The target was 7,8-dihydroneopterin aldolase from Gammaproteobacteria.

Target sequence: MTQDIVFIEALKVDTVIGVYEWEKTIQQTLQFDVEMRTDTRQAAQIDDLSKTVDYAEVADDIVSLAKENQVELIETVAEMVAKKVLADYPVESIKIKLRKLGAVASTKSVGVIIERNKHSYE

Starting minibinder sequence: GEGEEEEEERERLRRLIREVSEFIMQRIRRIFQLLEEEGYISEEAEDLMRIVIMNFEPLIMLMIELAAQ

Co-folded model of the target and the binder:
Amino acid sequence: MTQDIVFIEALKVDTVIGVYEWEKTIQQTLQFDVEMRTDTRQAAQIDDLSKTVDYAEVADDIVSLAKENQVELIETVAEMVAKKVLADYPVESIKIKLRKLGAVASTKSVGVIIERNKHSYE
Amino acid sequence: GEGEEEEEERERLRRLIREVSEFIMQRIRRIFQLLEEEGYISEEAEDLMRIVIMNFEPLIMLMIELAAQ
Repeated sequence: MTQDIVFIEALKVDTVIGVYEWEKTIQQTLQFDVEMRTDTRQAAQIDDLSKTVDYAEVADDIVSLAKENQVELIETVAEMVAKKVLADYPVESIKIKLRKLGAVASTKSVGVIIERNKHSYE
Repeated sequence: GEGEEEEEERERLRRLIREVSEFIMQRIRRIFQLLEEEGYISEEAEDLMRIVIMNFEPLIMLMIELAAQ
């Protein structure tokens, strides 16, 4: 298991999310912090993007998943992101912290933290 | 009937308007609280400001929909 991590910090996505009918009429901000365990040594040795995780492409995938889905739970969004990244990228494991900013008036955020690996979906 | 369905839709829209308005107003009050406590615009206050601003259009669209009933 590699110790190297490629990460995305504080990726904000405005989307429709929530269980209540009124939440379906507004947009709320989700914030993603993502850590992806992958071996970065080969990419660094030959200076080759194709040998590592393209974090810009992952970020685009996260935005697309969060915006294009009609889901109610942030847990579902986090699971979809984990499944997509593990399937499409050379990632051994992924940790996702997903926050719903300002969702509860007296909090900065509420959210979920998940960790998954490529065996989580077998 | 048709008249009952129209009144149910108006009542639904009034409820949605009230709930979205309350969401927005609670965040506005929080923004003022943060500004008073901190004396500058923190990242939390900026996030709430953006959330408030982006949700005025949805609220107005609900009001327009109700008026069209």

All structures and binding outcomes here were predicted by computation, and none was measured.

The first trial put arginine in place of the binder's Glu19, alanine in place of Leu48 and lysine in place of Arg50. On the target, Glu19 had rested against Trp22, Leu48 had grazed Gly102, and Arg50 had made a salt bridge to Asp14 and a hydrogen bond to Thr29. Predicted binding suffered badly, so the starting design remained the baseline. The variant could not be placed reliably, and no single change could be blamed.

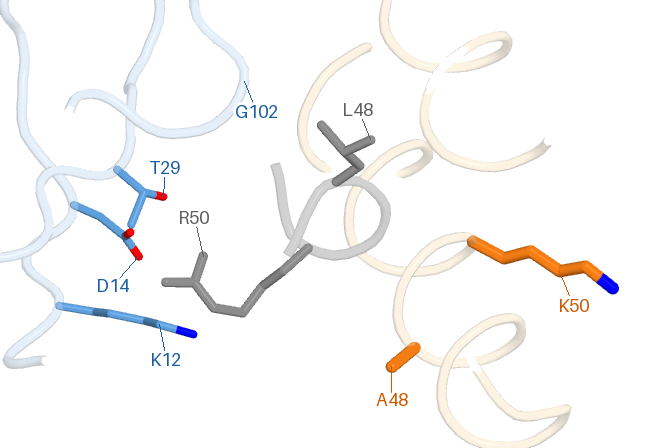
Lysine 50 and alanine 48, overlaid on the earlier pose near target Lys12, Asp14, Thr29 and Gly102, with old side chains gray, new ones orange and target residues blue. These views use one predicted model apiece and draw its polar contacts as dashes; the text follows the consensus of the predictions, so the two can differ.

Next came threonine in place of the binder's Asn55, which had touched target Ile26 and hydrogen-bonded to the backbone of target Gln27. Modelled engagement waned sharply, leaving no dependable pose. Threonine is shorter and lacks an amide, so it probably could not reach that backbone.

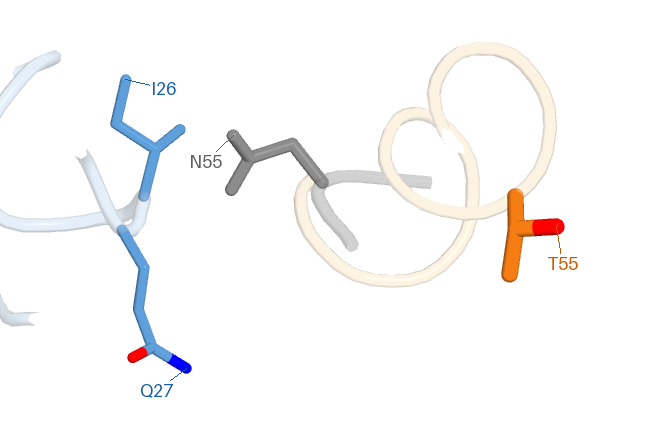
Threonine 55, overlaid on the earlier pose beside target Ile26 and Gln27.

The third trial combined asparagine in place of the binder's Arg27 with histidine in place of Arg50. Arg27 had hydrogen-bonded to the target backbone at Gly102 and Ala103 and leaned on Ala105, while Arg50 had held Asp14 and Thr29. The resulting binder was predicted to grip far less firmly than the baseline. No convincing complex emerged to show why.

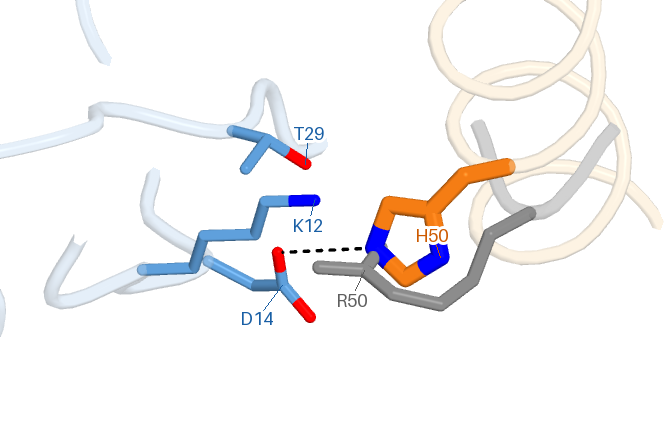
Histidine 50 with target Lys12, Asp14 and Thr29.

Glycine then went in place of Ile41, a binder loop residue with no lasting target contact. Predicted binding surpassed that of the baseline, and this variant replaced it. Glycine made no contact either, and binder Arg15 lost its salt bridge to target Glu21, so the contacts did not explain the gain. Glycine's backbone freedom may have eased the turn between the helices.

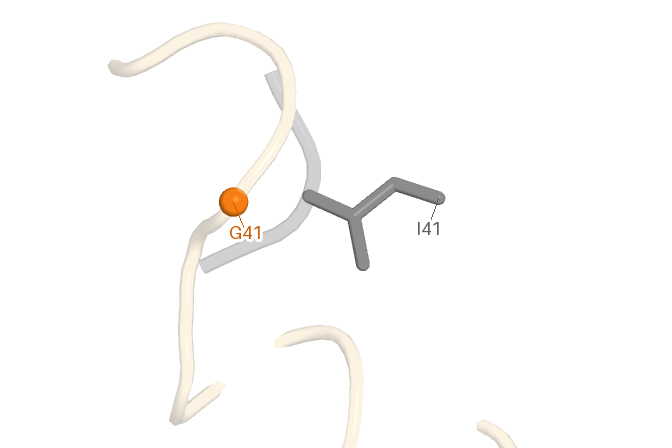
Glycine 41, with no target residue near enough to draw.

The fifth trial placed phenylalanine in place of the binder's Leu16, which had nestled against target Glu21 and Trp22. Computed affinity decreased as a result. The ring kept both contacts and reached target Thr25, but binder Arg12 lost its salt bridge to Glu21, suggesting that the extra bulk disturbed a neighbor.

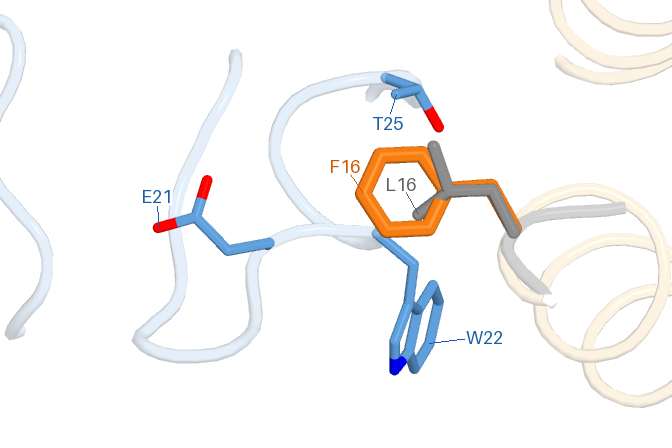
Phenylalanine 16 with target Glu21, Trp22 and Thr25.

The binder next received isoleucine in place of Val20, phenylalanine in place of Arg27 and leucine in place of Ile51. On the target, Val20 had touched Ile26, Arg27 the Gly102 loop, and Ile51 both Thr29 and Leu101. Binding suffered greatly in the prediction, and the pose became uncertain. Phenylalanine cannot supply arginine's hydrogen bonds, but either of the subtler changes could also have mattered.

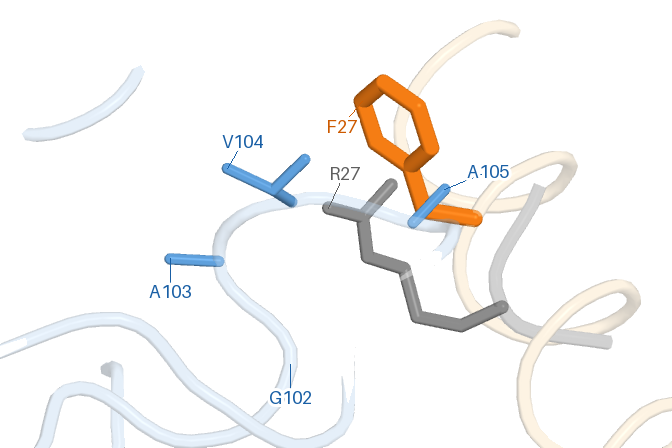
Phenylalanine 27, overlaid on the earlier pose beside target Gly102, Ala103, Val104 and Ala105.

The seventh trial used lysine in place of the binder's Leu16, a neighbor of target Glu21 and Trp22, and tryptophan in place of Phe23, which had lain against target Trp22 and Ile26. Predicted engagement waned. Tryptophan kept its partners, but lysine only brushed target Glu21 and Thr25, and binder Pro58 left target Ile26. Lost nonpolar packing at position 16 or crowding at 23 could have been responsible.

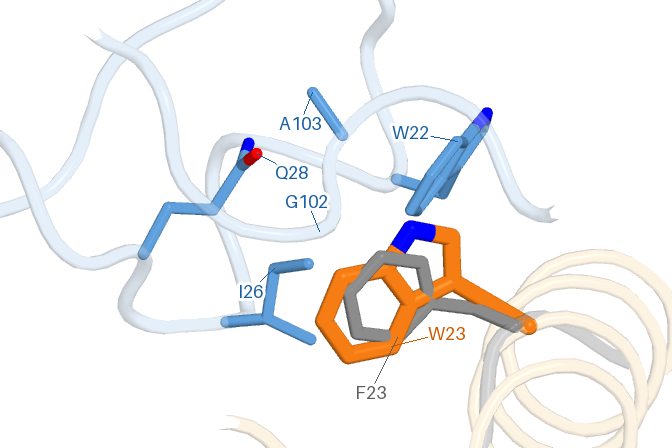
Tryptophan 23 with target Trp22, Ile26, Gln28, Gly102 and Ala103.

Histidine in place of the binder's Glu43 came with proline in place of Arg50. In this baseline, Glu43 only skimmed target Lys12, and Arg50 paired with target Asp14. The pair yielded a much weaker modelled grip and no trustworthy pose. Proline, lacking a backbone NH, plausibly disrupted the second helix, although it was not tested alone.

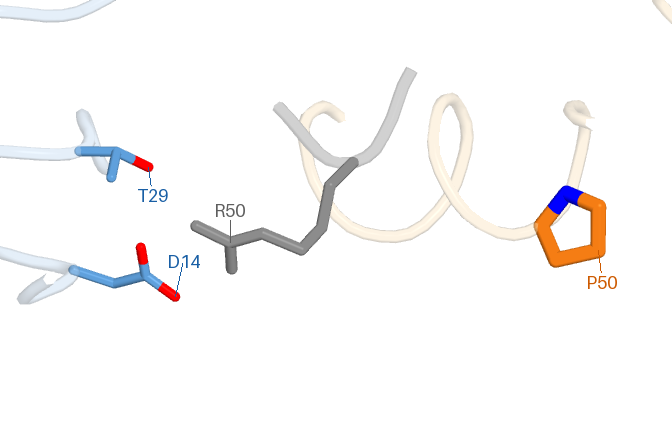
Proline 50, overlaid on the earlier pose near target Asp14 and Thr29.

The ninth trial gave the binder threonine in place of Ile28, valine in place of Gly41 and lysine in place of Met54. Only Met54 had held steady contacts, lying across target Asp14, Gln27 and Gln28. Predicted binding trailed that of the baseline. Lysine gained a salt bridge to Asp14 but lost Gln28, while the other two stayed clear of the target. Since the helpful glycine was also removed, the lysine's share was unclear.

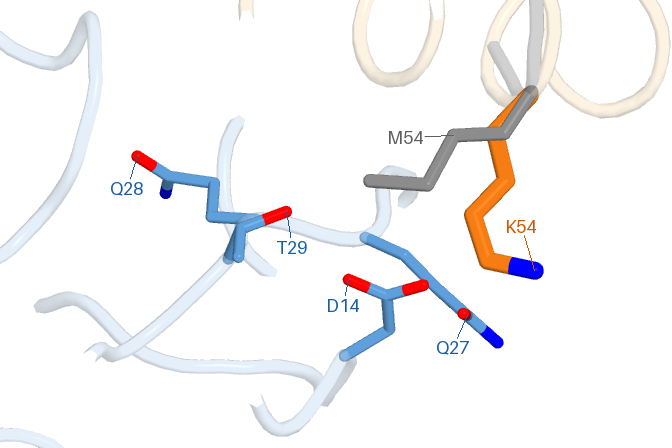
Lysine 54 with target Asp14, Gln27, Gln28 and Thr29.

Alanine in place of the binder's Arg50 then removed the side chain that paired with target Asp14. Computed affinity held about level, and the baseline was kept. Alanine made no lasting contact, so the salt bridge appeared dispensable, and its loss alone was unlikely to explain the earlier setbacks involving this position.

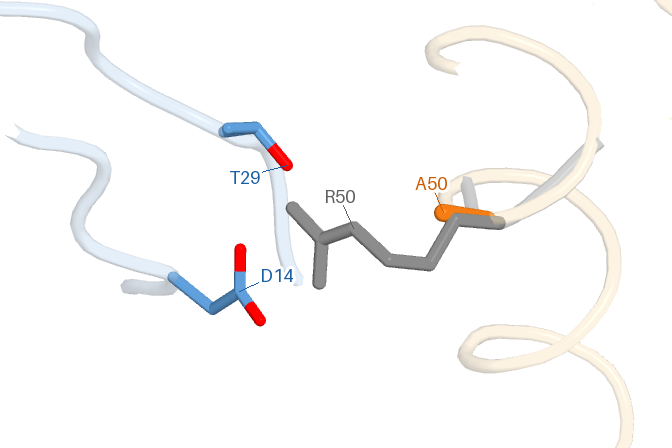
Alanine 50 with target Asp14 and Thr29.

The eleventh trial brought alanine in place of the binder's Val20, tyrosine in place of Phe23 and isoleucine in place of Leu62. These had touched target Ile26, Trp22 with Ile26, and Thr25, respectively. Predicted binding suffered heavily. Tyrosine and isoleucine kept those partners and binder Leu16 gained target Thr25, but alanine merely grazed its neighbors and binder Pro58 lost Ile26. Looser packing around target Ile26 was one likely cause.

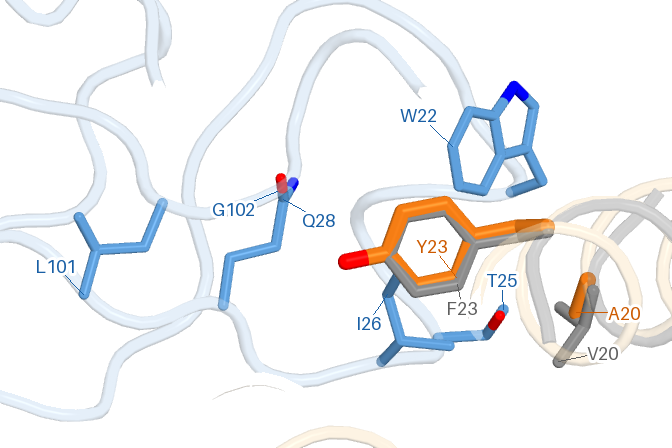
Tyrosine 23 and alanine 20 with target Trp22, Thr25, Ile26, Gln28, Leu101 and Gly102.

Histidine was then tried in place of the binder's Arg27, which had spanned target Gly102, Ala103 and Ala105. Modelled engagement waned. Histidine touched only Gly102, keeping a hydrogen bond to its backbone. Shorter reach may have contributed in this setting, as may the fit of a rigid ring against the loop.

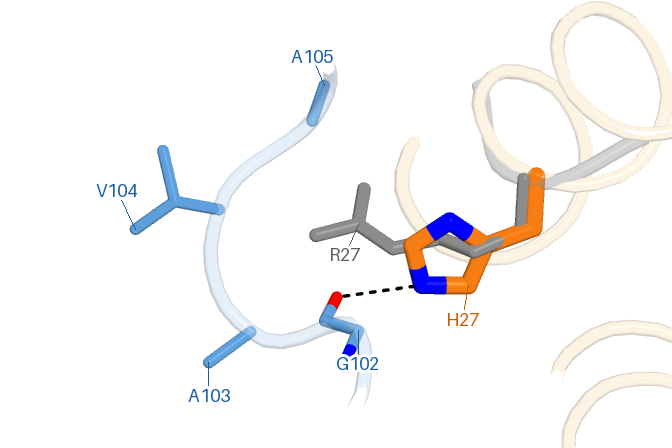
Histidine 27 with target Gly102, Ala103, Val104 and Ala105.

The thirteenth trial paired histidine in place of the binder's Arg50, the partner of target Asp14, with methionine in place of Glu57, which had no steady contact. The variant was predicted to grip more firmly and became the baseline. Histidine lay against Asp14 and hydrogen-bonded to it, while methionine stayed off the target. A compact donor may have suited that carboxylate, but the credit could not be divided.

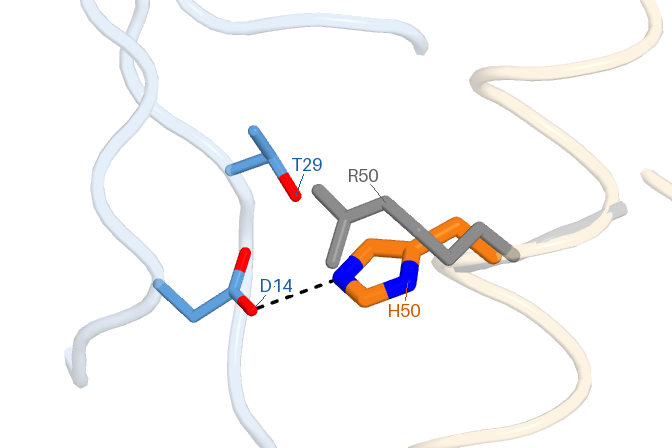
Histidine 50 with target Asp14 and Thr29.

Leucine followed in place of Ala68, near the binder's C-terminus and out of contact with the target. Predicted binding resembled that of the baseline, and the change was not kept. Leucine found no partner either, which probably explained the indifference.

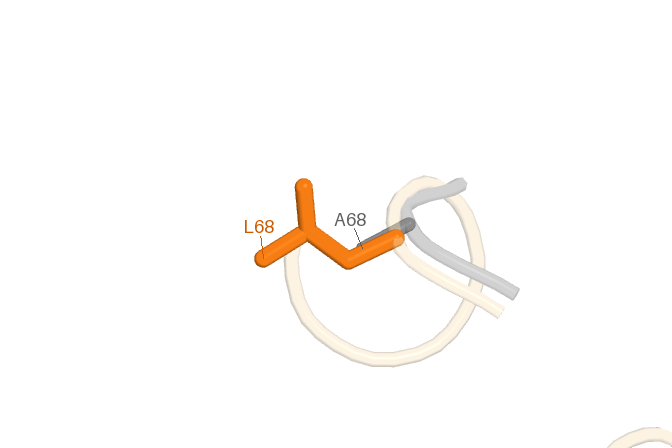
Leucine 68, with no target residue within drawing range.

The fifteenth trial set glutamine in place of the binder's Arg12, which had formed a salt bridge with target Glu21, and tyrosine in place of Ile51, which had sat on target Thr29 and Leu101. Computed affinity fell steeply, and the binder's placement was unreliable. The lost charge pair, a ring too large for isoleucine's space, or both might have been the cause.

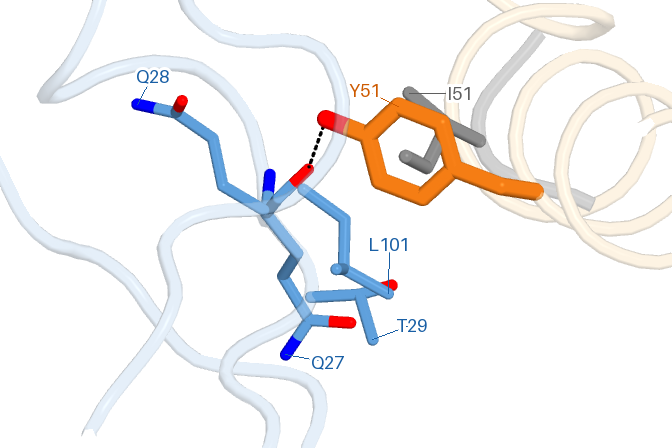
Tyrosine 51 with target Gln27, Gln28, Thr29 and Leu101.

The binder's first helix then took alanine in place of Glu8, aspartate in place of Gln26 and asparagine in place of Arg27. Glu8 had no stable contact, Gln26 had brushed target Ala105, and Arg27 had bound the Gly102 loop. Predicted binding improved, and all three changes entered the baseline. Alanine stayed off the target and aspartate still brushed Ala105. Asparagine touched Gly102 and hydrogen-bonded to its backbone, and binder Asp47 gained packing against target Lys12.

These contacts did not settle the reason, since histidine 27 had made the same ones as asparagine and fared worse. Asparagine 27 and histidine 50 had also done very poorly together in the third trial, so their effect seemed to depend on the surrounding sequence.

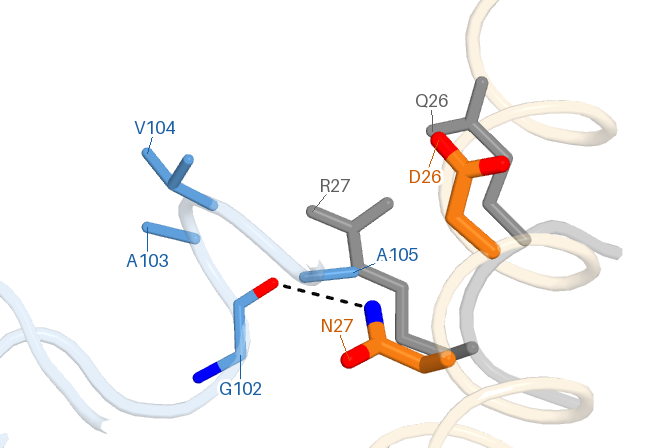
Asparagine 27 and aspartate 26 with target Gly102, Ala103, Val104 and Ala105.

The seventeenth trial put proline in place of the binder's Ile51, which had covered target Thr29 and Leu101. Modelled engagement dropped sharply. Proline only grazed Thr29, binder Glu43 lost its salt bridge to target Lys12, and binder Asp47 lost its packing against Lys12 and Leu101. The spread of these losses suggested a distorted helix as well as a missing nonpolar side chain.

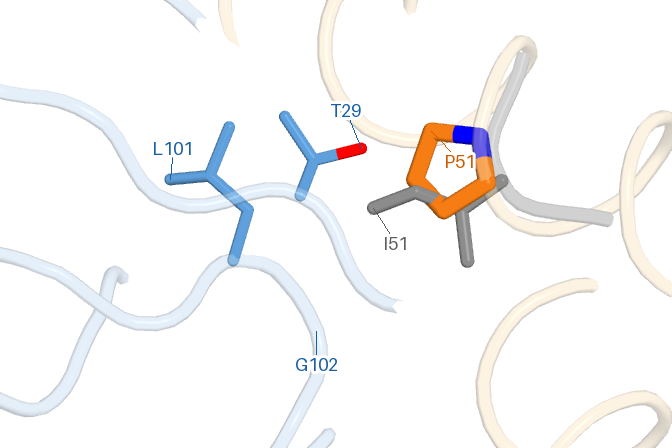
Proline 51 with target Thr29, Leu101 and Gly102.

Aspartate in place of the binder's Glu19 came with asparagine in place of Glu43 and tyrosine in place of Asn55. On the target, these had engaged Trp22, Lys12, and Ile26 with the Gln27 backbone, respectively. The predicted grip was far weaker, with no credible pose. Losing Asn55 had been costly on its own and may have been enough here.

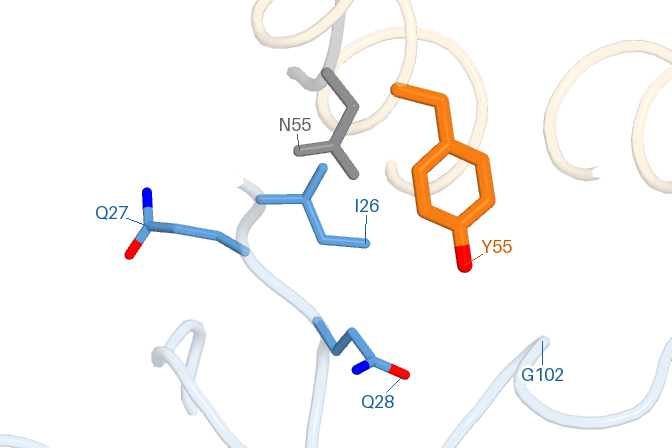
Tyrosine 55, overlaid on the earlier pose near target Ile26, Gln27, Gln28 and Gly102.

Serine was tried in place of the binder's Leu62, which had rested on target Thr25. Predicted binding trailed the baseline by a wide margin, and no pose could be trusted. Small, polar serine probably could not replace leucine's packing, whether against Thr25 or within the binder.

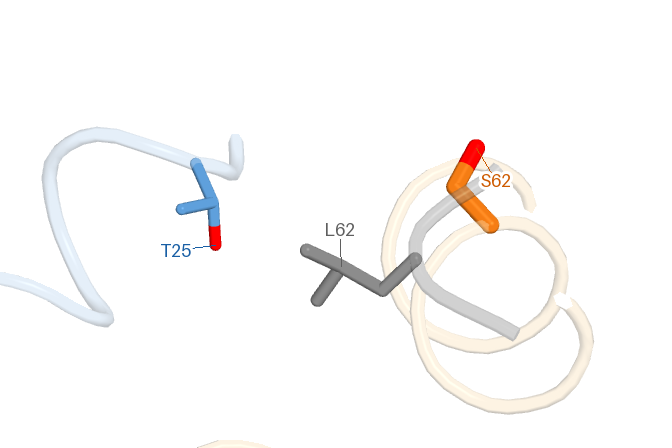
Serine 62, overlaid on the earlier pose beside target Thr25.

The best design was the one from the sixteenth trial, carrying Ala8, Asp26, Asn27, Gly41, His50 and Met57. It had a confidently modelled interface and was predicted to bind far better than the start.

Final sequence: GEGEEEEAERERLRRLIREVSEFIMDNIRRIFQLLEEEGYGSEEAEDLMHIVIMNFMPLIMLMIELAAQ

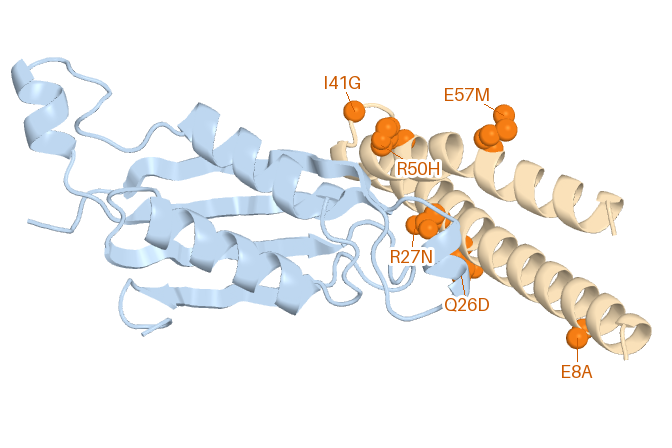
The whole final complex, with the target pale blue, the binder pale orange and side chains differing from the start as orange spheres.

The predictions favored a closely fitted, largely nonpolar surface over target Trp22, Thr25 and Ile26, supplied by binder Leu16, Val20, Phe23, Pro58 and Leu62, with Glu19 also against Trp22. Along the second helix, they favored Ile51 on target Thr29 and Leu101, Met54 across target Asp14, Gln27 and Gln28, and especially the amide of Asn55 at the Gln27 backbone.

Around this core, the preferred design set positive Arg12 against target Glu21, and acidic Glu43 and Asp47 against target Lys12. It offered hydrogen-bond donors at binder position 27 for target Gly102 and at 50 for target Asp14, although the choice depended on context and alanine was tolerated at 50. Glycine was favored at loop position 41, away from the target.

The predictions argued most directly against phenylalanine at binder position 16, histidine at 27, proline at 51, threonine at 55 and serine at 62. Larger rings at 23, alanine at 20 and proline at 50 were also suspect, but were seen only alongside other changes.